# Designing a nanobody against a GlcNAc-PI de-N-acetylase

The target is a GlcNAc-PI de-N-acetylase from Chloroflexota, or possibly one domain of it.

Target sequence: MCYNIIMKWIFLSPHLDDVVYSCGGFIWDLTNAGQDVEVWTICGADPPPGSLSPFATSLHSDWGLAENAYQIRRAEDQSALGILGAKSRYLPFLDCIYRQSSGGQFFYDSEQAIFGGLDVSESGLIDDLTADLESDIHGDYRVVAPLGIGNHVDHELTRKAANRLSRSASYYADYPYAWESEGVETLNFMENSPEWNNELFQITENSLEKWFLAARTYQSQISTFWEDENELRTEIREFSNSLEGIKLWEAIEN

The binder is a 120-residue nanobody (VHH).

Starting sequence: EVQLVESGGGLVQAGGSLRLSCAASGFTYRSAIFYWYRQAPGKEREWVAAIQGSSSMAYADSVKGRFTISRDNSKNTVYLQMNSLKPEDTAVYYCNVQLAYYLDELDNYWGQGTQVTVSS

The site combines proline-rich and hydrophobic loops around the target's P48 and F93, a short strand at Y90, and helices bearing R74, Q78 and the acidic D128, D132 and D136. Numbering runs sequentially along each chain, without an antibody scheme.

Every structure and outcome here is a computed prediction, not a laboratory measurement. Each mutant is made from the running best and compared with it, beginning with the starting design.

## S55G/L99V

Does the S55G/L99V mutant lose affinity for the target? Yes, the predicted loss is large.

The binder's S55 in CDR2 lightly brushes the target around E122, and its L99 in CDR3 grazes target P92. Neither smaller replacement keeps a steady contact, and binder Y101 loses its backbone hydrogen bond to target Y90, although new contacts form near target D46 and P49. These peripheral residues may help hold the loops in position.

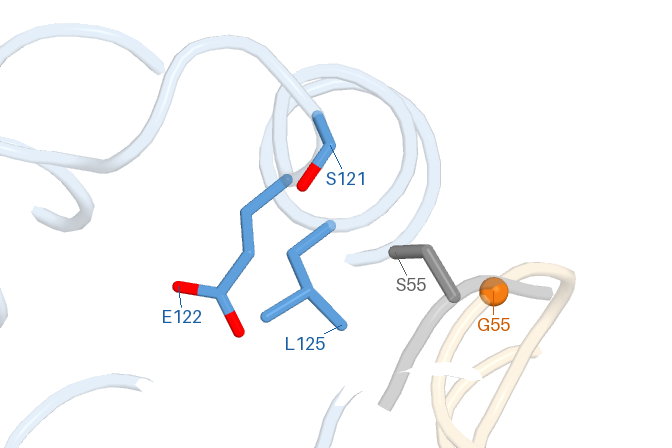
S55G near target S121, E122 and L125, with the old side chain gray, the new one orange and target residues blue. Throughout, dashed lines are the polar contacts of just the one model drawn; the description keeps to bonds found in a majority of the models.

## Y29R/R30M

What does Y29R/R30M do to affinity? Nothing meaningful; predicted affinity holds steady.

In CDR1, the binder's Y29 hydrogen-bonds to target R89 and D136. Arginine makes a salt bridge with D136 but sits near the like-charged R89. Methionine at binder position 30 gives up the salt bridge to target D128 while keeping the backbone hydrogen bond to D132. Gains and losses may cancel, and the running best stands.

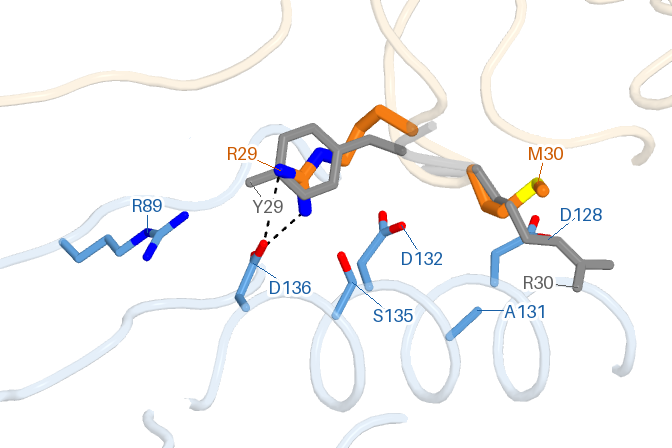
Y29R/R30M beside target R89, D128, D132 and D136.

## Y29H/A58L

How does Y29H/A58L affect binding? The modelled effect is neutral.

Histidine at binder position 29 keeps tyrosine's contacts with target D132 and D136 but drops the hydrogen bond to R89. In CDR2, the binder's A58 touches target P48, and leucine also reaches L94 and Q100. The extra contact brings no net benefit, so neither replacement is kept.

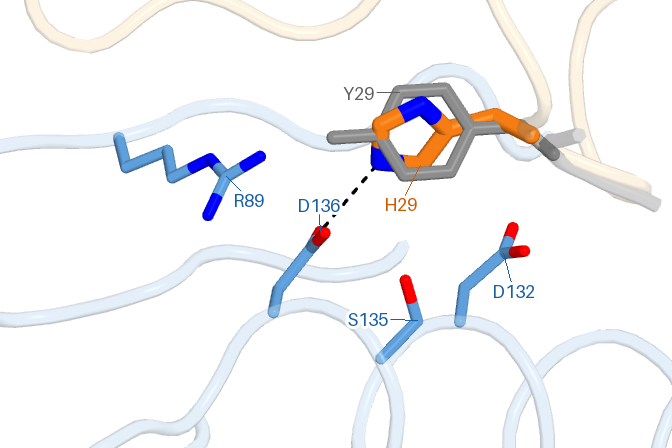
Y29H beside target R89, D132 and D136.

## R30K/G53K

What happens when the binder carries R30K/G53K? Predicted binding deteriorates.

Lysine at binder position 30 moves the salt bridge from target D128 to D136, close to the positive R89, and binder Y29 loses its hydrogen bonds there. In CDR2, K53 rests against target D128, which glycine only grazed. Preserving a charge does not preserve its partner, and this rearrangement may be the cost.

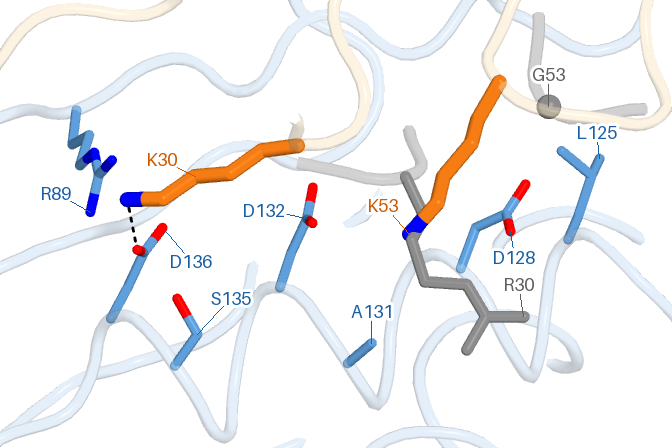
R30K/G53K near target R89, D128, D132 and D136.

## S31W/L103Q

What is the expected effect of S31W/L103Q? It is expected to diminish binding greatly.

The binder's S31 in CDR1 hydrogen-bonds to target D132 through both backbone and side chain. Tryptophan spreads across target L91, P92 and F93 but keeps only the backbone bond. In CDR3, glutamine loosens the contact that L103 makes with target Q78. The added bulk apparently cannot compensate, though either replacement could be responsible.

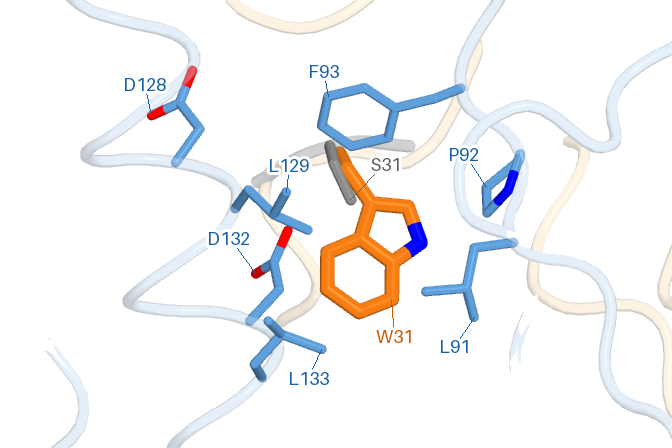
S31W among target L91, P92, F93 and D132.

## S56T/Y101L

Does the S56T/Y101L mutant lose affinity? No, predicted affinity is preserved.

Threonine at binder position 56 in CDR2 retains serine's contact with target R99 and hydrogen bond to E122. The binder's Y101 in CDR3 lies against target G44 to D46, R74 and Y90, whereas leucine makes no steady contact. A new hydrogen bond from binder Q98 to target D46, and L103's contacts with target K87 and R89, may compensate. The running best is unchanged.

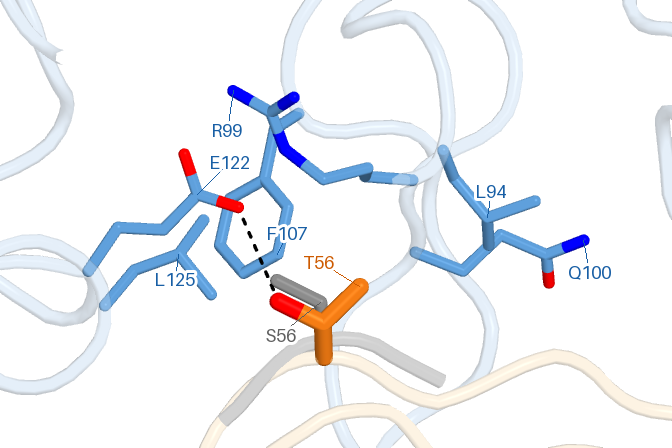
S56T near target R99 and E122.

## S56T/D104N

What does S56T/D104N do to affinity? It raises predicted affinity, and this mutant becomes the running best.

Binder T56 again reproduces serine's contacts. In CDR3, D104 has no steady partner, but asparagine settles against target Q71 and hydrogen-bonds to its backbone and to R74. An amide can both donate and accept hydrogen bonds, making N104 the likelier contributor, although it is not tested alone.

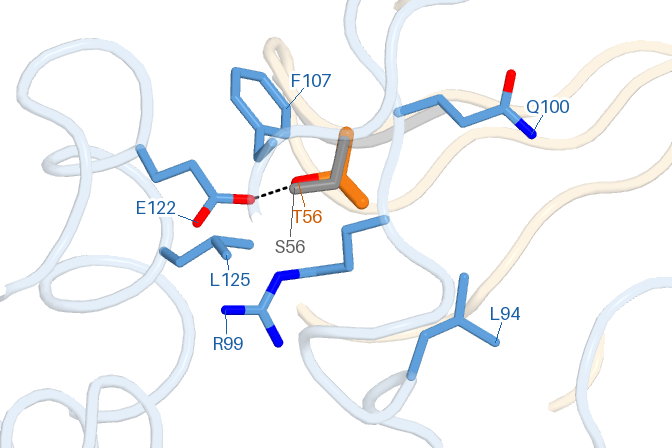
S56T beside target R99, Q100 and E122.

## S55Y/A100I

How does S55Y/A100I affect binding? The modelled effect is unfavourable.

Tyrosine at binder position 55 trades serine's light contacts around target E122 for a place against G124 and L125. In CDR3, isoleucine at 100 only skims target Y90, as alanine does. Binder Y101 loses a hydrogen bond to target D46, and L103 leaves target Q78, suggesting that the added bulk shifts CDR3.

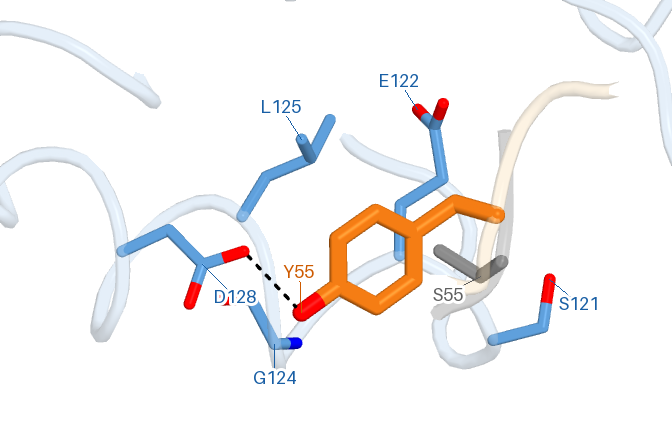
S55Y near target E122, G124 and L125.

## Y29L/G53D

What happens when the binder carries Y29L/G53D? Predicted binding deteriorates sharply.

Leucine at binder position 29 loses tyrosine's hydrogen bonds and finds no steady contact. Binder D53 hydrogen-bonds to the backbone of target L125 but brings negative charge close to D128. The pose shifts, and binder R30 loses contacts with target D128 and D132. Repulsion from the acidic helix is a plausible cause.

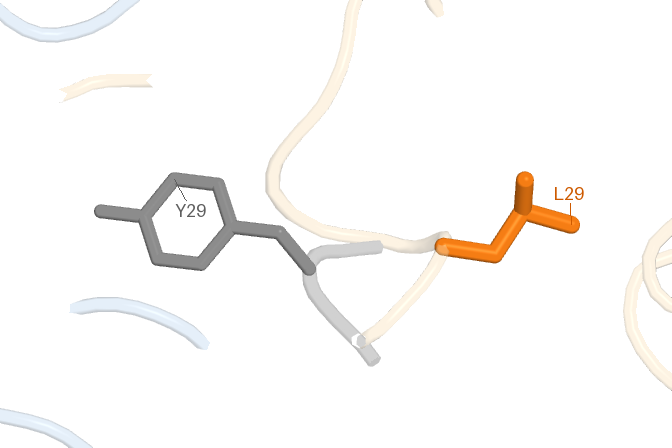
Y29L with the old binder laid onto the new pose, where no target residue is close enough to be drawn.

## I33L/A100G

What is the expected effect of I33L/A100G? It is expected to enhance binding, and both replacements join the running best.

In CDR1, the binder's I33 touches target P92 and L94, while leucine keeps only L94. Glycine at binder position 100 lightly approaches target L91 and P92 as well as Y90. Several contacts disappear, including binder Y101's hydrogen bond to the target D46 backbone, so contacts do not explain the gain. Glycine may let CDR3 settle more comfortably.

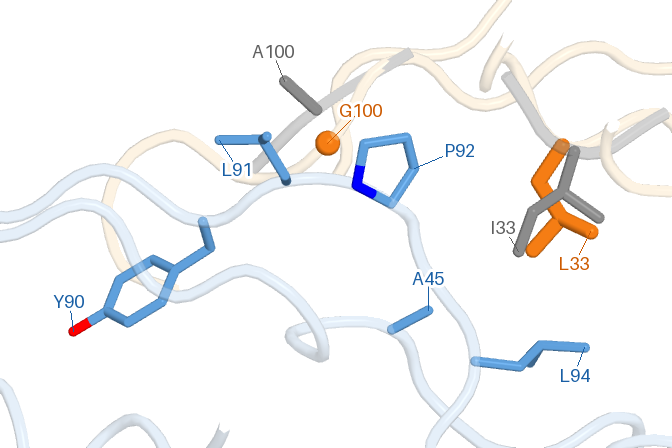
I33L/A100G near target Y90, L91, P92 and L94.

## M57F/Y101P

Does the M57F/Y101P mutant lose affinity? Yes, predicted affinity falls.

Phenylalanine at binder position 57 in CDR2 keeps methionine's contacts, including the backbone hydrogen bond to target Q100. Proline at 101, which has no backbone NH, loses tyrosine's contacts with target D46, R74 and Y90 and lies against W40 and D136 instead. Binder L103 and N104 also lose bonds to target Q78 and Q71, so a displaced CDR3 is the likely explanation.

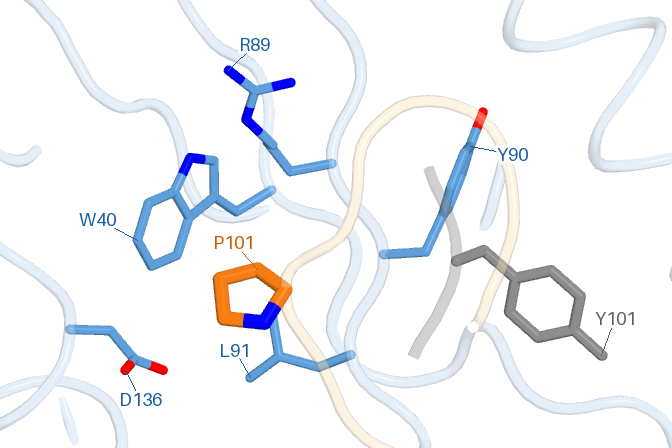
Y101P with the old binder laid onto the new pose, near target W40, Y90 and D136.

## Y29V/A58S

What does Y29V/A58S do to affinity? It raises predicted affinity, giving a new running best.

Valine at binder position 29 surrenders the hydrogen bonds to target R89 and D136 and only grazes P92 and D132. Serine at 58, like alanine, sits lightly by target P48 and Q100. The contacts do not explain the improvement, but tyrosine's bonds appear dispensable, which casts more suspicion on G53D in the Y29L/G53D mutant.

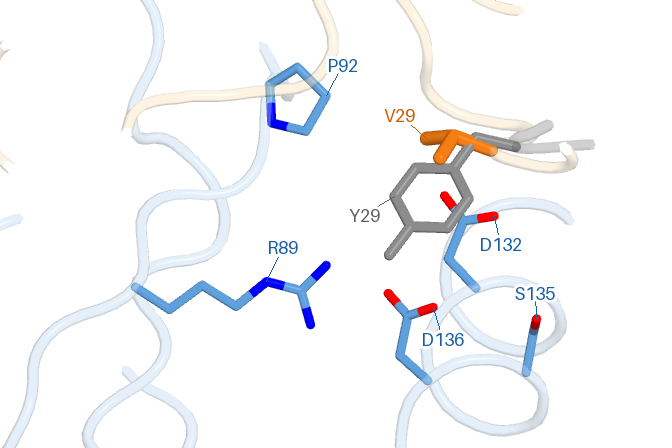
Y29V near target R89, P92, D132 and D136.

## L33A/Y101M

How does L33A/Y101M affect binding? The modelled effect is strongly unfavourable.

Alanine at binder position 33 loses leucine's hydrophobic contact with target L94. Methionine at 101 keeps tyrosine's contacts with target R74 and Y90 but cannot supply its hydrogen bond to D46. The backbone bonds from binder M57 to target Q100 and binder L103 to target Q78 also vanish. Since the Y101L mutant holds level, this wider loosening may matter more than the tyrosine itself.

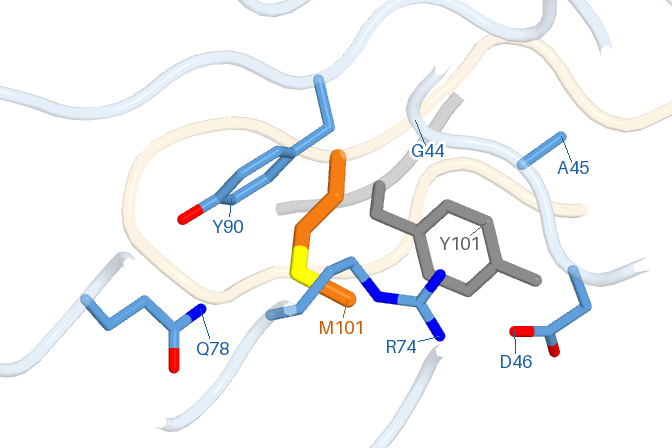
Y101M among target D46, R74, Q78 and Y90.

## S31A/S55D

What happens when the binder carries S31A/S55D? Predicted binding deteriorates.

Alanine at binder position 31 keeps the contact with target F93 and the backbone bond to D132, but lacks the hydroxyl that also bonds to D132. Aspartate at 55 gives up serine's contact with target E122, perhaps because both are acidic. Either loss could account for the result.

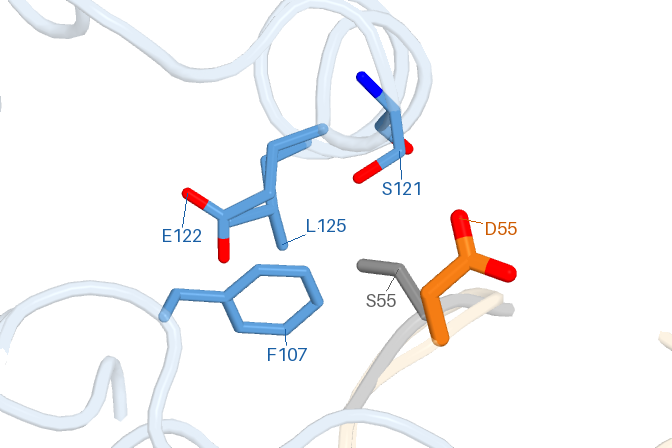
S55D near target F107, S121, E122 and L125.

## R30T/Y101I

What is the expected effect of R30T/Y101I? It is expected to diminish binding greatly.

Threonine at binder position 30 exchanges the salt bridge with target D128 for hydrogen bonds to that residue's backbone and to D132. Isoleucine at 101 stays against target R74 and Y90 but loses the bond to D46, and binder L103 detaches from target Q78. The R30M mutant tolerates losing that salt bridge, so disturbance of CDR3 may be the larger cost.

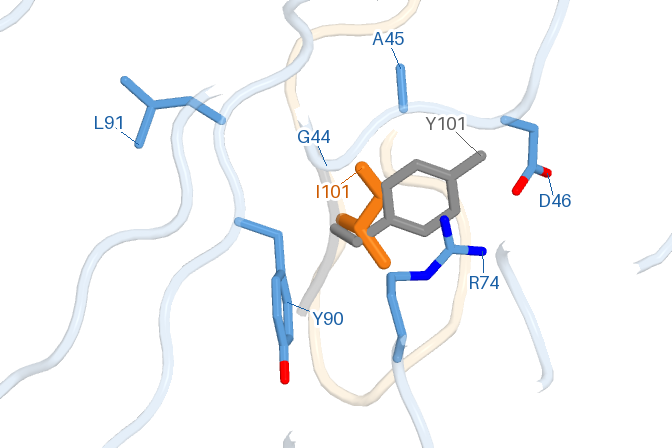
Y101I near target D46, R74 and Y90.

## V29A/R30Y

Does the V29A/R30Y mutant lose affinity? No, predicted affinity is preserved.

Alanine at binder position 29, like valine, hardly meets the target. Tyrosine at 30 loses the salt bridge but still lies against target D128 and A131 and keeps the backbone bond to D132. Those retained contacts may matter more than the charge. The running best stands.

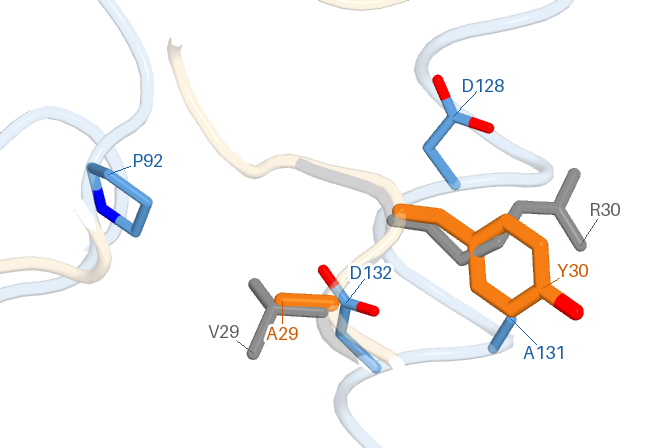
V29A/R30Y near target P92, D128, A131 and D132.

## The overall best design

The best design carries Y29V/I33L/S56T/A58S/A100G/D104N. It is predicted to bind far better than the starting design, and its interface is modelled with confidence.

Final sequence: EVQLVESGGGLVQAGGSLRLSCAASGFTVRSALFYWYRQAPGKEREWVAAIQGSSTMSYADSVKGRFTISRDNSKNTVYLQMNSLKPEDTAVYYCNVQLGYYLNELDNYWGQGTQVTVSS

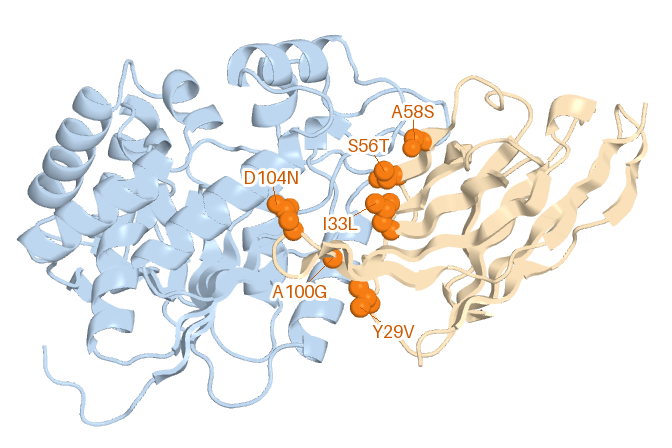
The whole final complex, with the target pale blue, the binder pale orange and side chains that differ from the start as orange spheres.

## What does this target want from a binder?

These preferences are inferences, since replacements are always tested in pairs. In CDR1, the predictions favor a small hydroxyl side chain at 31 for target D132 and a leucine-sized hydrophobe at 33 for target L94. Position 30 suits a sizeable side chain, such as arginine, methionine or tyrosine, that lies along target D128 and preserves the backbone bond to D132. Position 29 can be small.

In CDR2, they favor keeping G53 and S55, with serine or threonine at 56 beside target R99. Binder Q52 and M57 hydrogen-bond to the target backbone at P92, L94 and Q100, while binder Y35, W47 and A50 cover the target's proline-rich loop.

In CDR3, they favor glycine at 100, tyrosine at 101 against target D46, R74 and Y90, leucine at 103 against target Q78, and asparagine at 104 for target Q71 and R74. Y101 is the safest choice, though one leucine mutant manages without it.

The predictions argue against acidic side chains near target D128 or E122, bulk at binder positions 31, 55 and 100, proline at 101, and changes that pull binder L103 away from target Q78.